User: The target is a STAS/SEC14 domain-containing protein from Thioclava sp. JM3, possibly just one domain of it, and the binder is a 64-residue minibinder.

Target sequence: MGEPSKMFTSILHVDPRVVAFDATGEITDQDYTDVLIPALEQAIETNGKARALIRFGEAFEDYTARAALDDAQFGLTHLSDFEKIAVATDTGWIHNGVALFAHLSPIPVRLFAGDQTDAAFVWLTEDT

Starting design: SSSALYFIYVDIAIYLYKFNDKEKLEEFLKIVEEELKNEDDEKEKEFYKEIIDKLKYYLKLISQ

Predicted complex (target, then binder):
């Protein structure tokens, strides 16, 4: 077994309810299963619920089919365990896809510009 | 990338089906059908058609 993937790197923050990652390069199913999912599960176990920030910055390239399937499968398993999801991106197709998801989602989902992680953390730490 | 957009749409479809939300599945189907109508690239059209097929399948399952 190789080393865990590094395509999700943690974003420094202080609120333990929030799991925050910067996505770089091409996100694969192994990145999701080795890094993102365990961090979310630990937050859920520790706090009962999770709040998430995913940033797709300039170093982000793509997202594989397998990673998207793993994301959907995790969501189906943990639908009631999410409180808020923030996505920070300047990438147009991500922005448009997430905007549609936010419109249709029963879970609060909000978009921020790729350089606005401070604003995203403010929103993620609000209790309403 | 259109490939990544396709899988975001798959995520939306699965969540709406899991919530048994027929009205939002119908709304999403209309949205994707409009996007297909306005798309000129034949490879991109195929992605939209696959999402439409999946949404119709989920709607059929909910309606049984």
């Amino acid at each position: 077994m190789g080393e865990p993937s590094k395509m999700f790197t943690s974003i420094l923050h202080v609120d333990p309810r929030v799991v925050a990652f910067d996505a770089t390069g091409e996100i694969t199913d192994q990145d999701y299963t080795d890094v993102l999912i365990p961090a979310l599960e630990q937050a859920i176990e520790t706090n009962g619920k999770a709040r998430a920030l995913i940033r797709f910055g300039e170093a982000f390239e793509d997202y594989t089919a397998r990673a998207a399937l793993d994301d959907a499968q995790f969501g189906l398993t943990h639908l009631s365990d999410f409180e808020k999801i923030a996505v920070a991106t300047d990438t147009g197709w991500i922005h448009n896809g997430v905007a549609l998801f936010a419109h249709l989602s029963p879970i609060p989902v909000r978009l921020f510009a790729g350089d606005q992680t401070d604003a995203a953390f403010v929103w993620l730490t609000e209790d309403t | 990338s259109s490939s990544a957009l396709y899988f975001i749409y798959v995520d939306i479809a699965i969540y709406l089906y899991k919530f048994n939300d027929k009205e939002k599945l119908e709304e999403f189907l209309k949205i994707v059908e409009e996007e297909l109508k306005n798309e000129d690239d034949e490879k991109e059209k195929e992605f939209y058609k696959e999402i439409i097929d999946k949404l119709k399948y989920y709607l059929k399952l909910i309606s049984q």

How does this design sit on the target?

Advisor: It has three helices, but the model cannot place it reliably, so no contacts can be assigned to it. Every structure and binding effect described here is computed, not measured.

User: The first trial makes the binder swaps Ser1→Asn/Leu5→His/Tyr15→Arg/Lys24→Arg. What happens?

Advisor: Ser1 is in the opening loop, Leu5 and Tyr15 in helix 1, and Lys24 in helix 2. The variant scores below the start. It also lacks a settled position, so contacts cannot explain the drop.

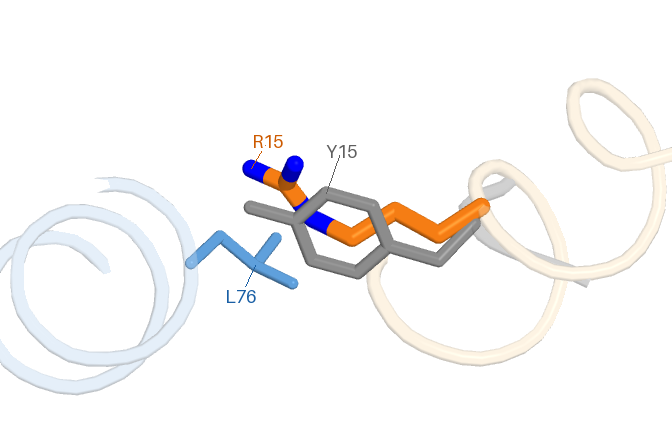
Tyr15→Arg near target Leu76, with the old binder laid onto the new pose; the old side chain is gray, the new one orange and target residues blue. Only one of the repeated predictions is pictured each time, with dashes for its possible hydrogen bonds; the text goes by what most predictions agree on, which may be fewer bonds.

User: What about Ser3→Met?

Advisor: Ser3, early in helix 1, has no known partner. The design scores about level with the start, and the longer, greasier side chain leaves its placement uncertain.

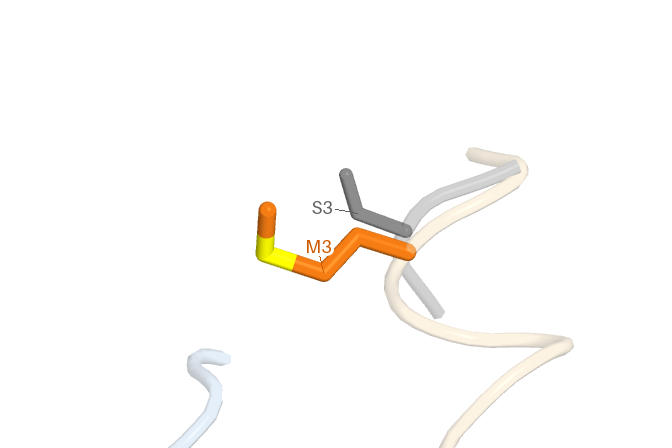
Ser3→Met, with no target residue close enough to draw.

User: And Leu5→Trp/Ile12→Val/Ile14→Val/Lys18→Leu?

Advisor: All lie in helix 1, without assignable contacts. This variant is a poorer predicted binder than the start. It finds no reliable position, and no single swap can be blamed.

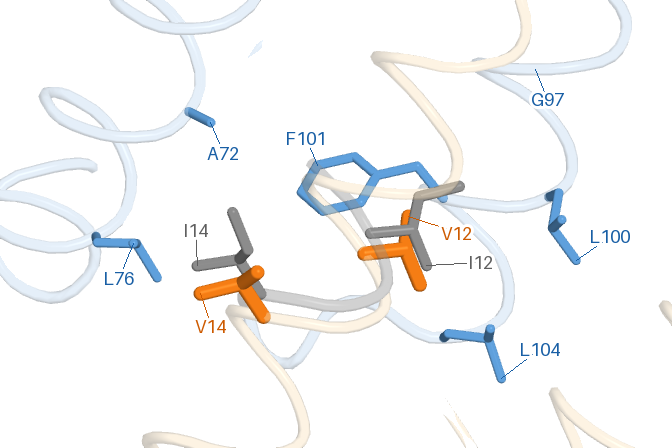
Ile12→Val and Ile14→Val, with target residues including Leu76, Leu100 and Phe101.

User: What does Glu27→Asn do?

Advisor: It replaces an acid in helix 2 with a shorter, neutral amide. The design is less likely to bind than the start, by the model. Neither docks convincingly, so the cause is unclear.

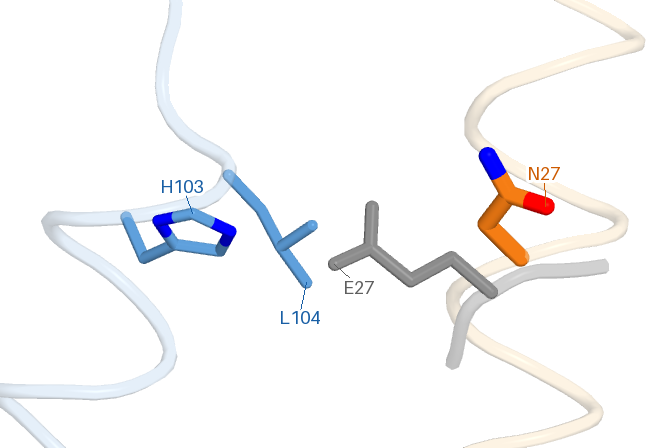
Glu27→Asn beside target His103 and Leu104.

User: And Ala4→Pro?

Advisor: Ala4 sits near the beginning of helix 1. Predicted binding is about unchanged and the placement still unsettled, so the start remains the running best. Helices often tolerate proline in their first turn, which may apply here.

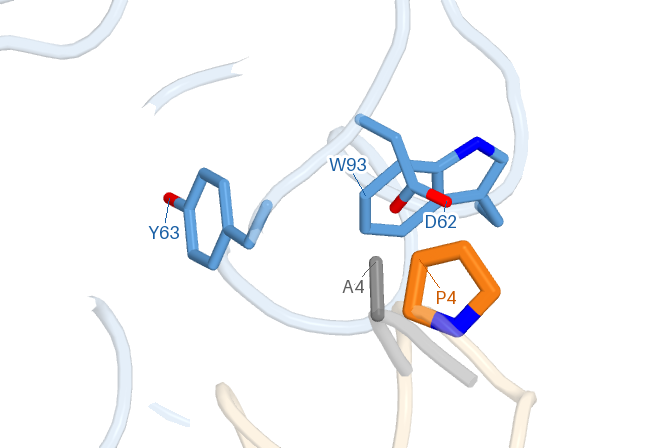
Ala4→Pro with target Asp62, Tyr63 and Trp93.

User: How does Phe7→Ile/Asp11→Glu/Tyr15→His/Glu35→Tyr fare?

Advisor: The first three line one face of helix 1 and Glu35 is in helix 2, none with an established partner. The design is predicted to bind far more tightly and becomes the running best.

It now has a defined position. Binder Ile7 rests against target Ala65, Ala68 and Leu69, Glu11 against target Leu69 and Ala72, and His15 against target Leu76. Binder Tyr35 grazes target Asn96, Ala99 and Leu100. The new helix face plausibly fits this alanine and leucine strip better, though the credit belongs to the swaps as a group.

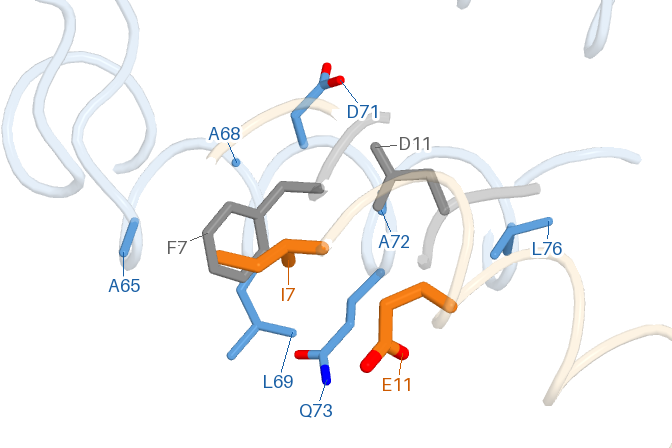
Phe7→Ile and Asp11→Glu, with target residues including Ala65, Ala68, Leu69 and Ala72.

User: On that design, what about Glu27→Tyr?

Advisor: Glu27 hydrogen-bonds to target His103 and lies against it and Leu104. The variant scores about the same as the running best and is not kept. Tyrosine retains both neighbours without the hydrogen bond, so either the bond matters little or the ring compensates.

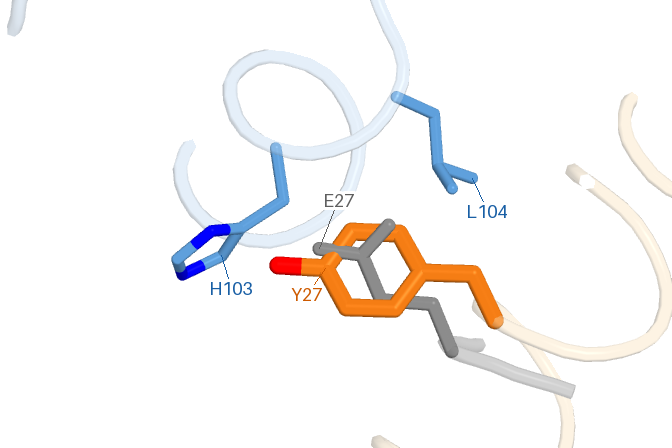
Glu27→Tyr beside target His103 and Leu104.

User: And Ile7→Trp/Glu11→Leu/Lys24→Tyr/Tyr35→His?

Advisor: Ile7 and Glu11 cover the target strip from Ala65 to Ala72, Lys24 hydrogen-bonds to the backbone of target Leu104, and Tyr35 brushes the target around Ala99. The variant is far less likely to bind, by the model, and loses its defined position. Tryptophan may crowd the strip, or the lysine's bond may be missed, but the effects cannot be separated.

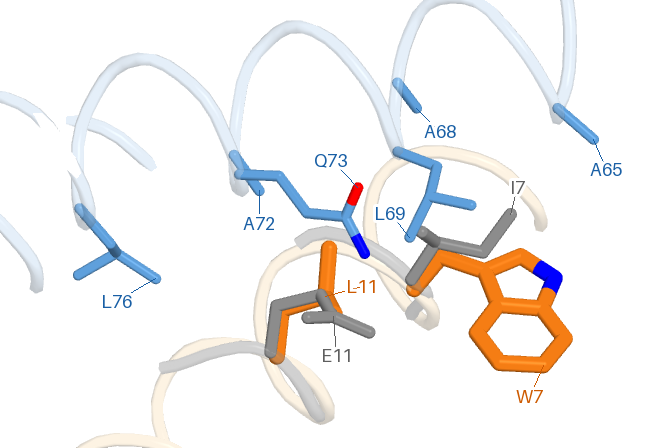
Ile7→Trp and Glu11→Leu, with the variant laid onto the earlier pose near target Ala65, Ala68, Leu69 and Ala72.

User: What about Glu11→Tyr alone?

Advisor: Glu11 lies against target Leu69 and Ala72. The swap is expected to reduce affinity greatly. Tyrosine keeps those contacts and adds target Gln73 and Leu76, so touching more is no guarantee of improvement. A rigid ring may fit less comfortably than flexible glutamate, or the charge may matter.

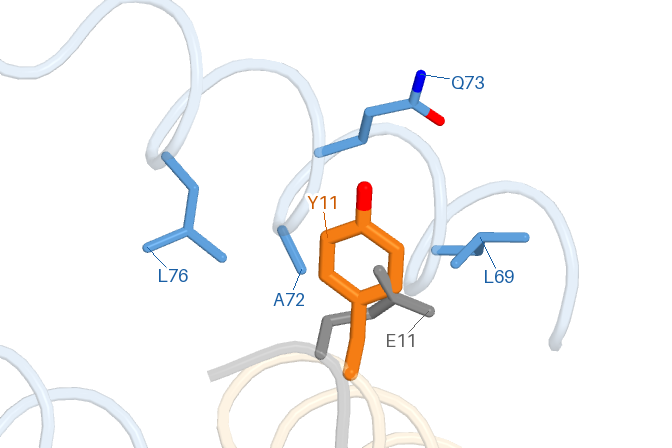
Glu11→Tyr with target Leu69, Ala72, Gln73 and Leu76.

User: And Ile12→Leu?

Advisor: Ile12, in helix 1, only skims target Leu76, Phe101 and Leu104. Predicted affinity hardly moves, and isoleucine stays. Leucine touches just as lightly, trading target Phe101 for Leu100, which suggests either similarly sized hydrophobic residue serves.

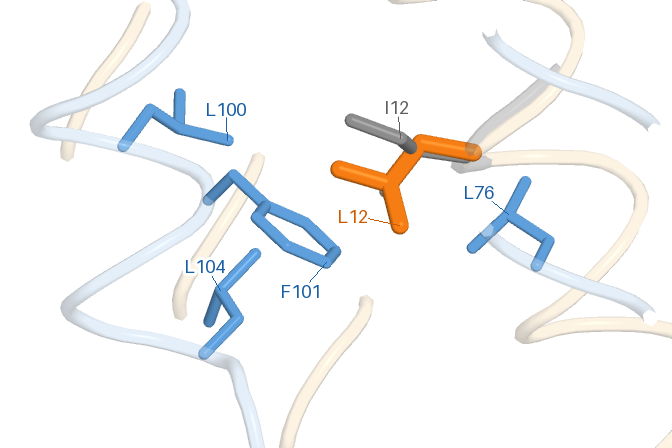
Ile12→Leu among target Leu76, Leu100, Phe101 and Leu104.

User: What does Leu5→Tyr do?

Advisor: Leu5 leans on target Trp93. The variant scores below the running best. Tyrosine still meets Trp93, while binder Tyr48 gains a hydrogen bond to target Asn96 and binder Tyr9 loses its bond to that residue's backbone. The bulkier ring may shift how the helices sit.

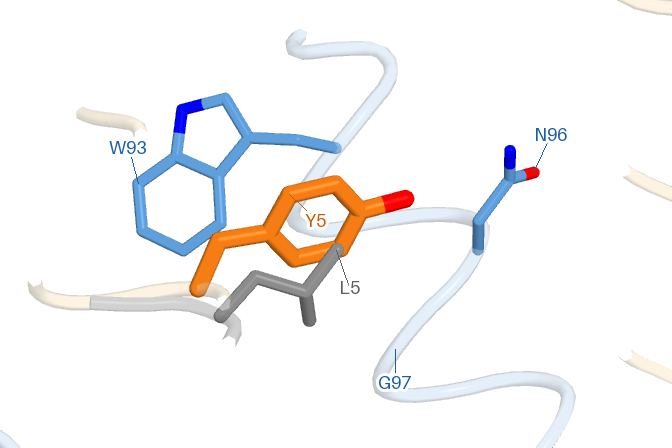
Leu5→Tyr with target Trp93, Asn96 and Gly97.

User: And Ser1→Val?

Advisor: Ser1 hydrogen-bonds to target Asp62 through both backbone and side chain. The design is predicted to bind more weakly. Valine makes no lasting target contact, probably because it lacks the hydroxyl that helps hold this end against the acid.

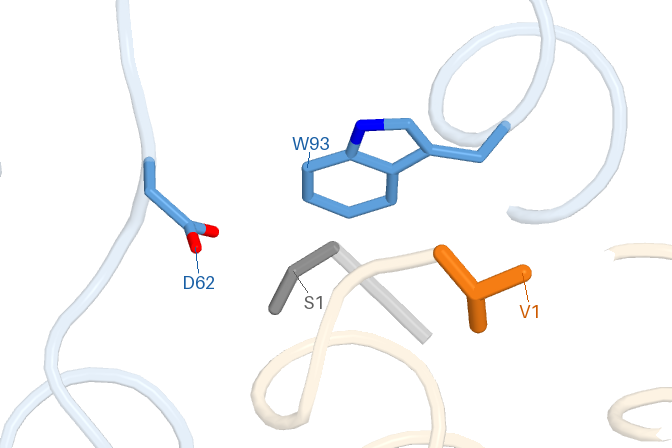
Ser1→Val with target Asp62 and Trp93.

User: How about Ala4→His/Tyr9→His/Ile12→Tyr/Glu27→Asn?

Advisor: Ala4 touches target Trp93, while Tyr9 covers target Gly97 and Leu100 and bonds to the Asn96 backbone. Ile12 skims the target's hydrophobic residues, and Glu27 meets its His103 and Leu104. The variant is a far poorer predicted binder and can no longer be placed reliably. Disturbing so much of the interface together is the likely cause.

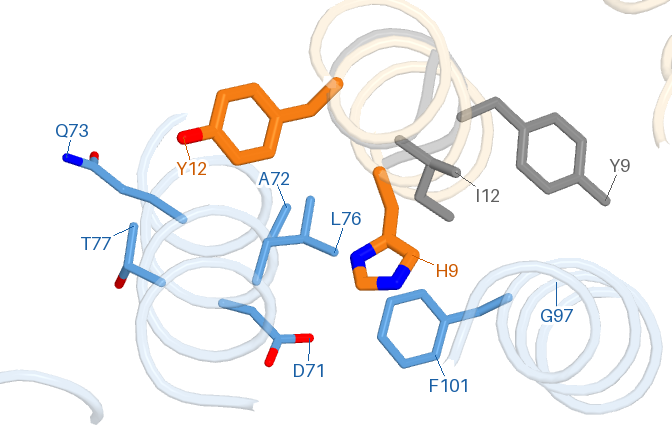
Ile12→Tyr and Tyr9→His, with target residues including Ala72, Leu76, Gly97 and Phe101.

User: What about Leu5→Gln?

Advisor: Leu5 again starts against target Trp93. This swap is expected to enhance affinity and is carried forward. Glutamine keeps that contact, and binder Tyr48 gains a hydrogen bond to target Asn96. Binder Ala4 leaves Trp93, and binder Tyr9 and Glu27 lose their bonds to target Asn96 and His103, respectively.

The Tyr48 bond also appears with the unfavourable Leu5→Tyr, so it cannot be the whole explanation. Perhaps a slim, polar-tipped chain suits this spot better than leucine or a ring.

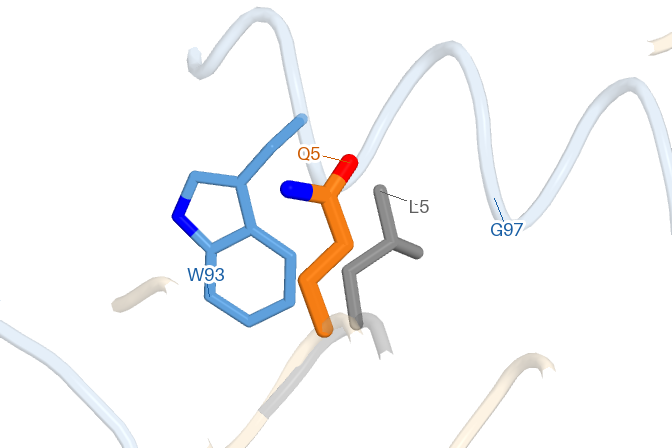
Leu5→Gln with target Trp93 and Gly97.

User: And Tyr9→Leu?

Advisor: Tyr9, in helix 1, rests on target Gly97 and Leu100. The variant scores far below the running best. Leucine only grazes Leu100, although binder Ala4 regains target Trp93. Glycine has no side chain and probably leaves a hollow that the ring covers and leucine cannot.

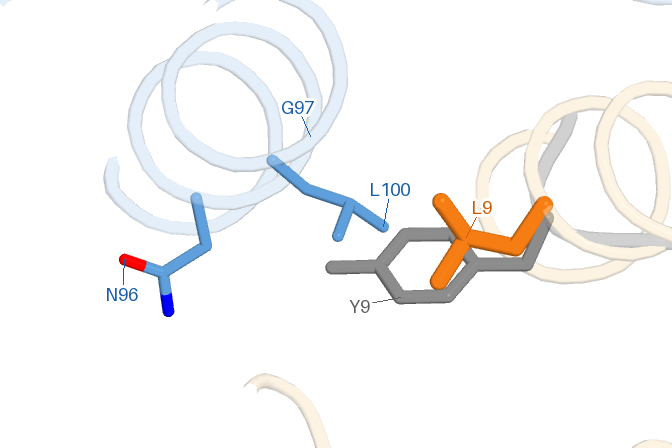
Tyr9→Leu with target Asn96, Gly97 and Leu100.

User: What does Ile14→Lys do?

Advisor: Ile14, in helix 1, has no persistent contact with the target. The design is a better predicted binder and becomes the running best. Lysine has no such contact either, though binder Ala4 returns to target Trp93. A charged residue may suit an exposed position better, but the contacts offer no direct explanation.

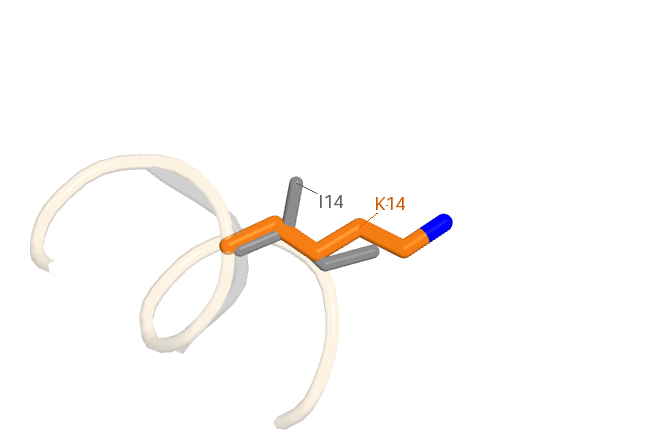
Ile14→Lys, with no target residue near enough to show.

User: With Lys14 in place, how does Tyr9→Leu fare?

Advisor: Tyr9 still covers target Gly97 and Leu100. The variant is again predicted to bind far more weakly. Leucine scarcely reaches Leu100, and binder Tyr35 loses a hydrogen bond to that residue's backbone. The repeat supports the idea that the ring's reach matters.

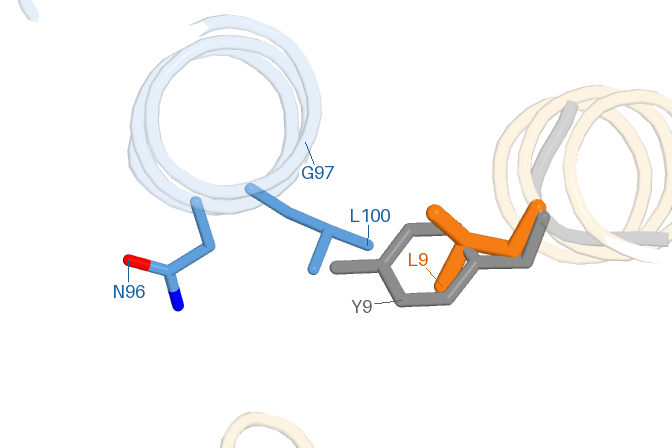
Tyr9→Leu in the Lys14 design, with target Asn96, Gly97 and Leu100.

User: And Asp53→Ser?

Advisor: Asp53, in helix 3, has no regular partner on the target. The variant is about equally likely to bind, by the model, and is not kept. Serine finds no partner either, which probably explains the indifference.

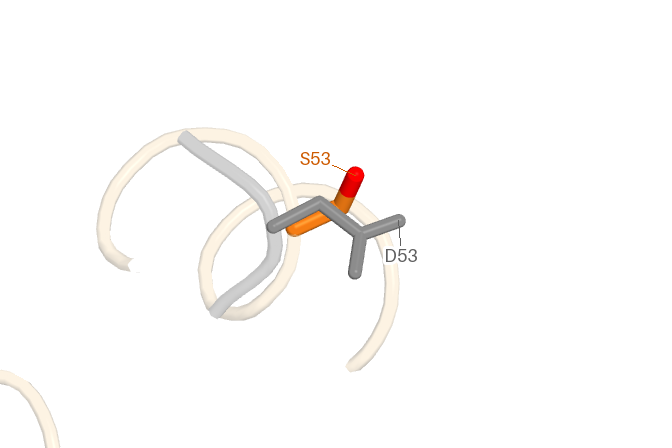
Asp53→Ser, with no target residue within drawing distance.

User: Which design is best overall?

Advisor: The one carrying Leu5→Gln/Phe7→Ile/Asp11→Glu/Ile14→Lys/Tyr15→His/Glu35→Tyr. It scores far above the start and has a confidently predicted interface.

Final design: SSSAQYIIYVEIAKHLYKFNDKEKLEEFLKIVEEYLKNEDDEKEKEFYKEIIDKLKYYLKLISQ

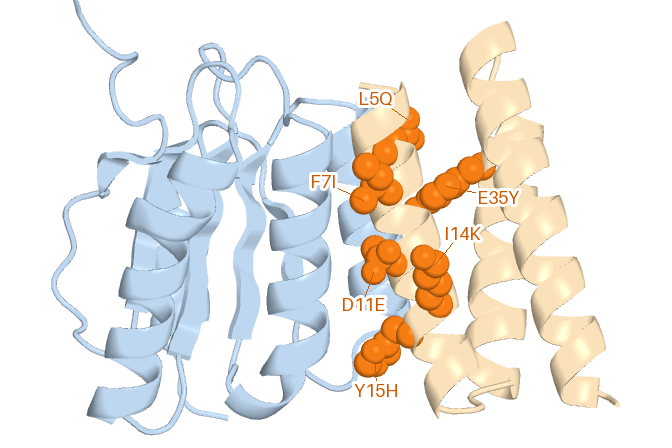
The final complex, with the target pale blue, the binder pale orange and side chains that differ from the start as orange spheres.

User: What does this target want from a binder?

Advisor: The predictions favor covering two largely hydrophobic helical stretches. Against target Ala65 to Leu76, the binder uses medium-sized hydrophobic Ile7 and Ile8, flexible Glu11, and His15. Against target Trp93 to Leu104, small Ala4 and slim Gln5 meet the tryptophan, and the Tyr9 ring covers Gly97 and Leu100. Binder Phe28 and Ile31 add hydrophobic packing around Leu100, though they and Ile8 are never varied.

Hydrogen bonds border this surface: binder Ser1 to target Asp62, Lys24 to the backbone of target Leu104, Tyr35 to the backbones of target Asn96 and Leu100, and Tyr48 to target Asn96. Away from the interface, lysine is preferred to isoleucine at binder position 14, while positions 12, 27 and 53 tolerate leucine, tyrosine and serine, respectively.

The predictions argue against tyrosine at binder position 5 or 11, against trading the Ser1 hydroxyl for valine, and strongly against replacing the Tyr9 ring with leucine.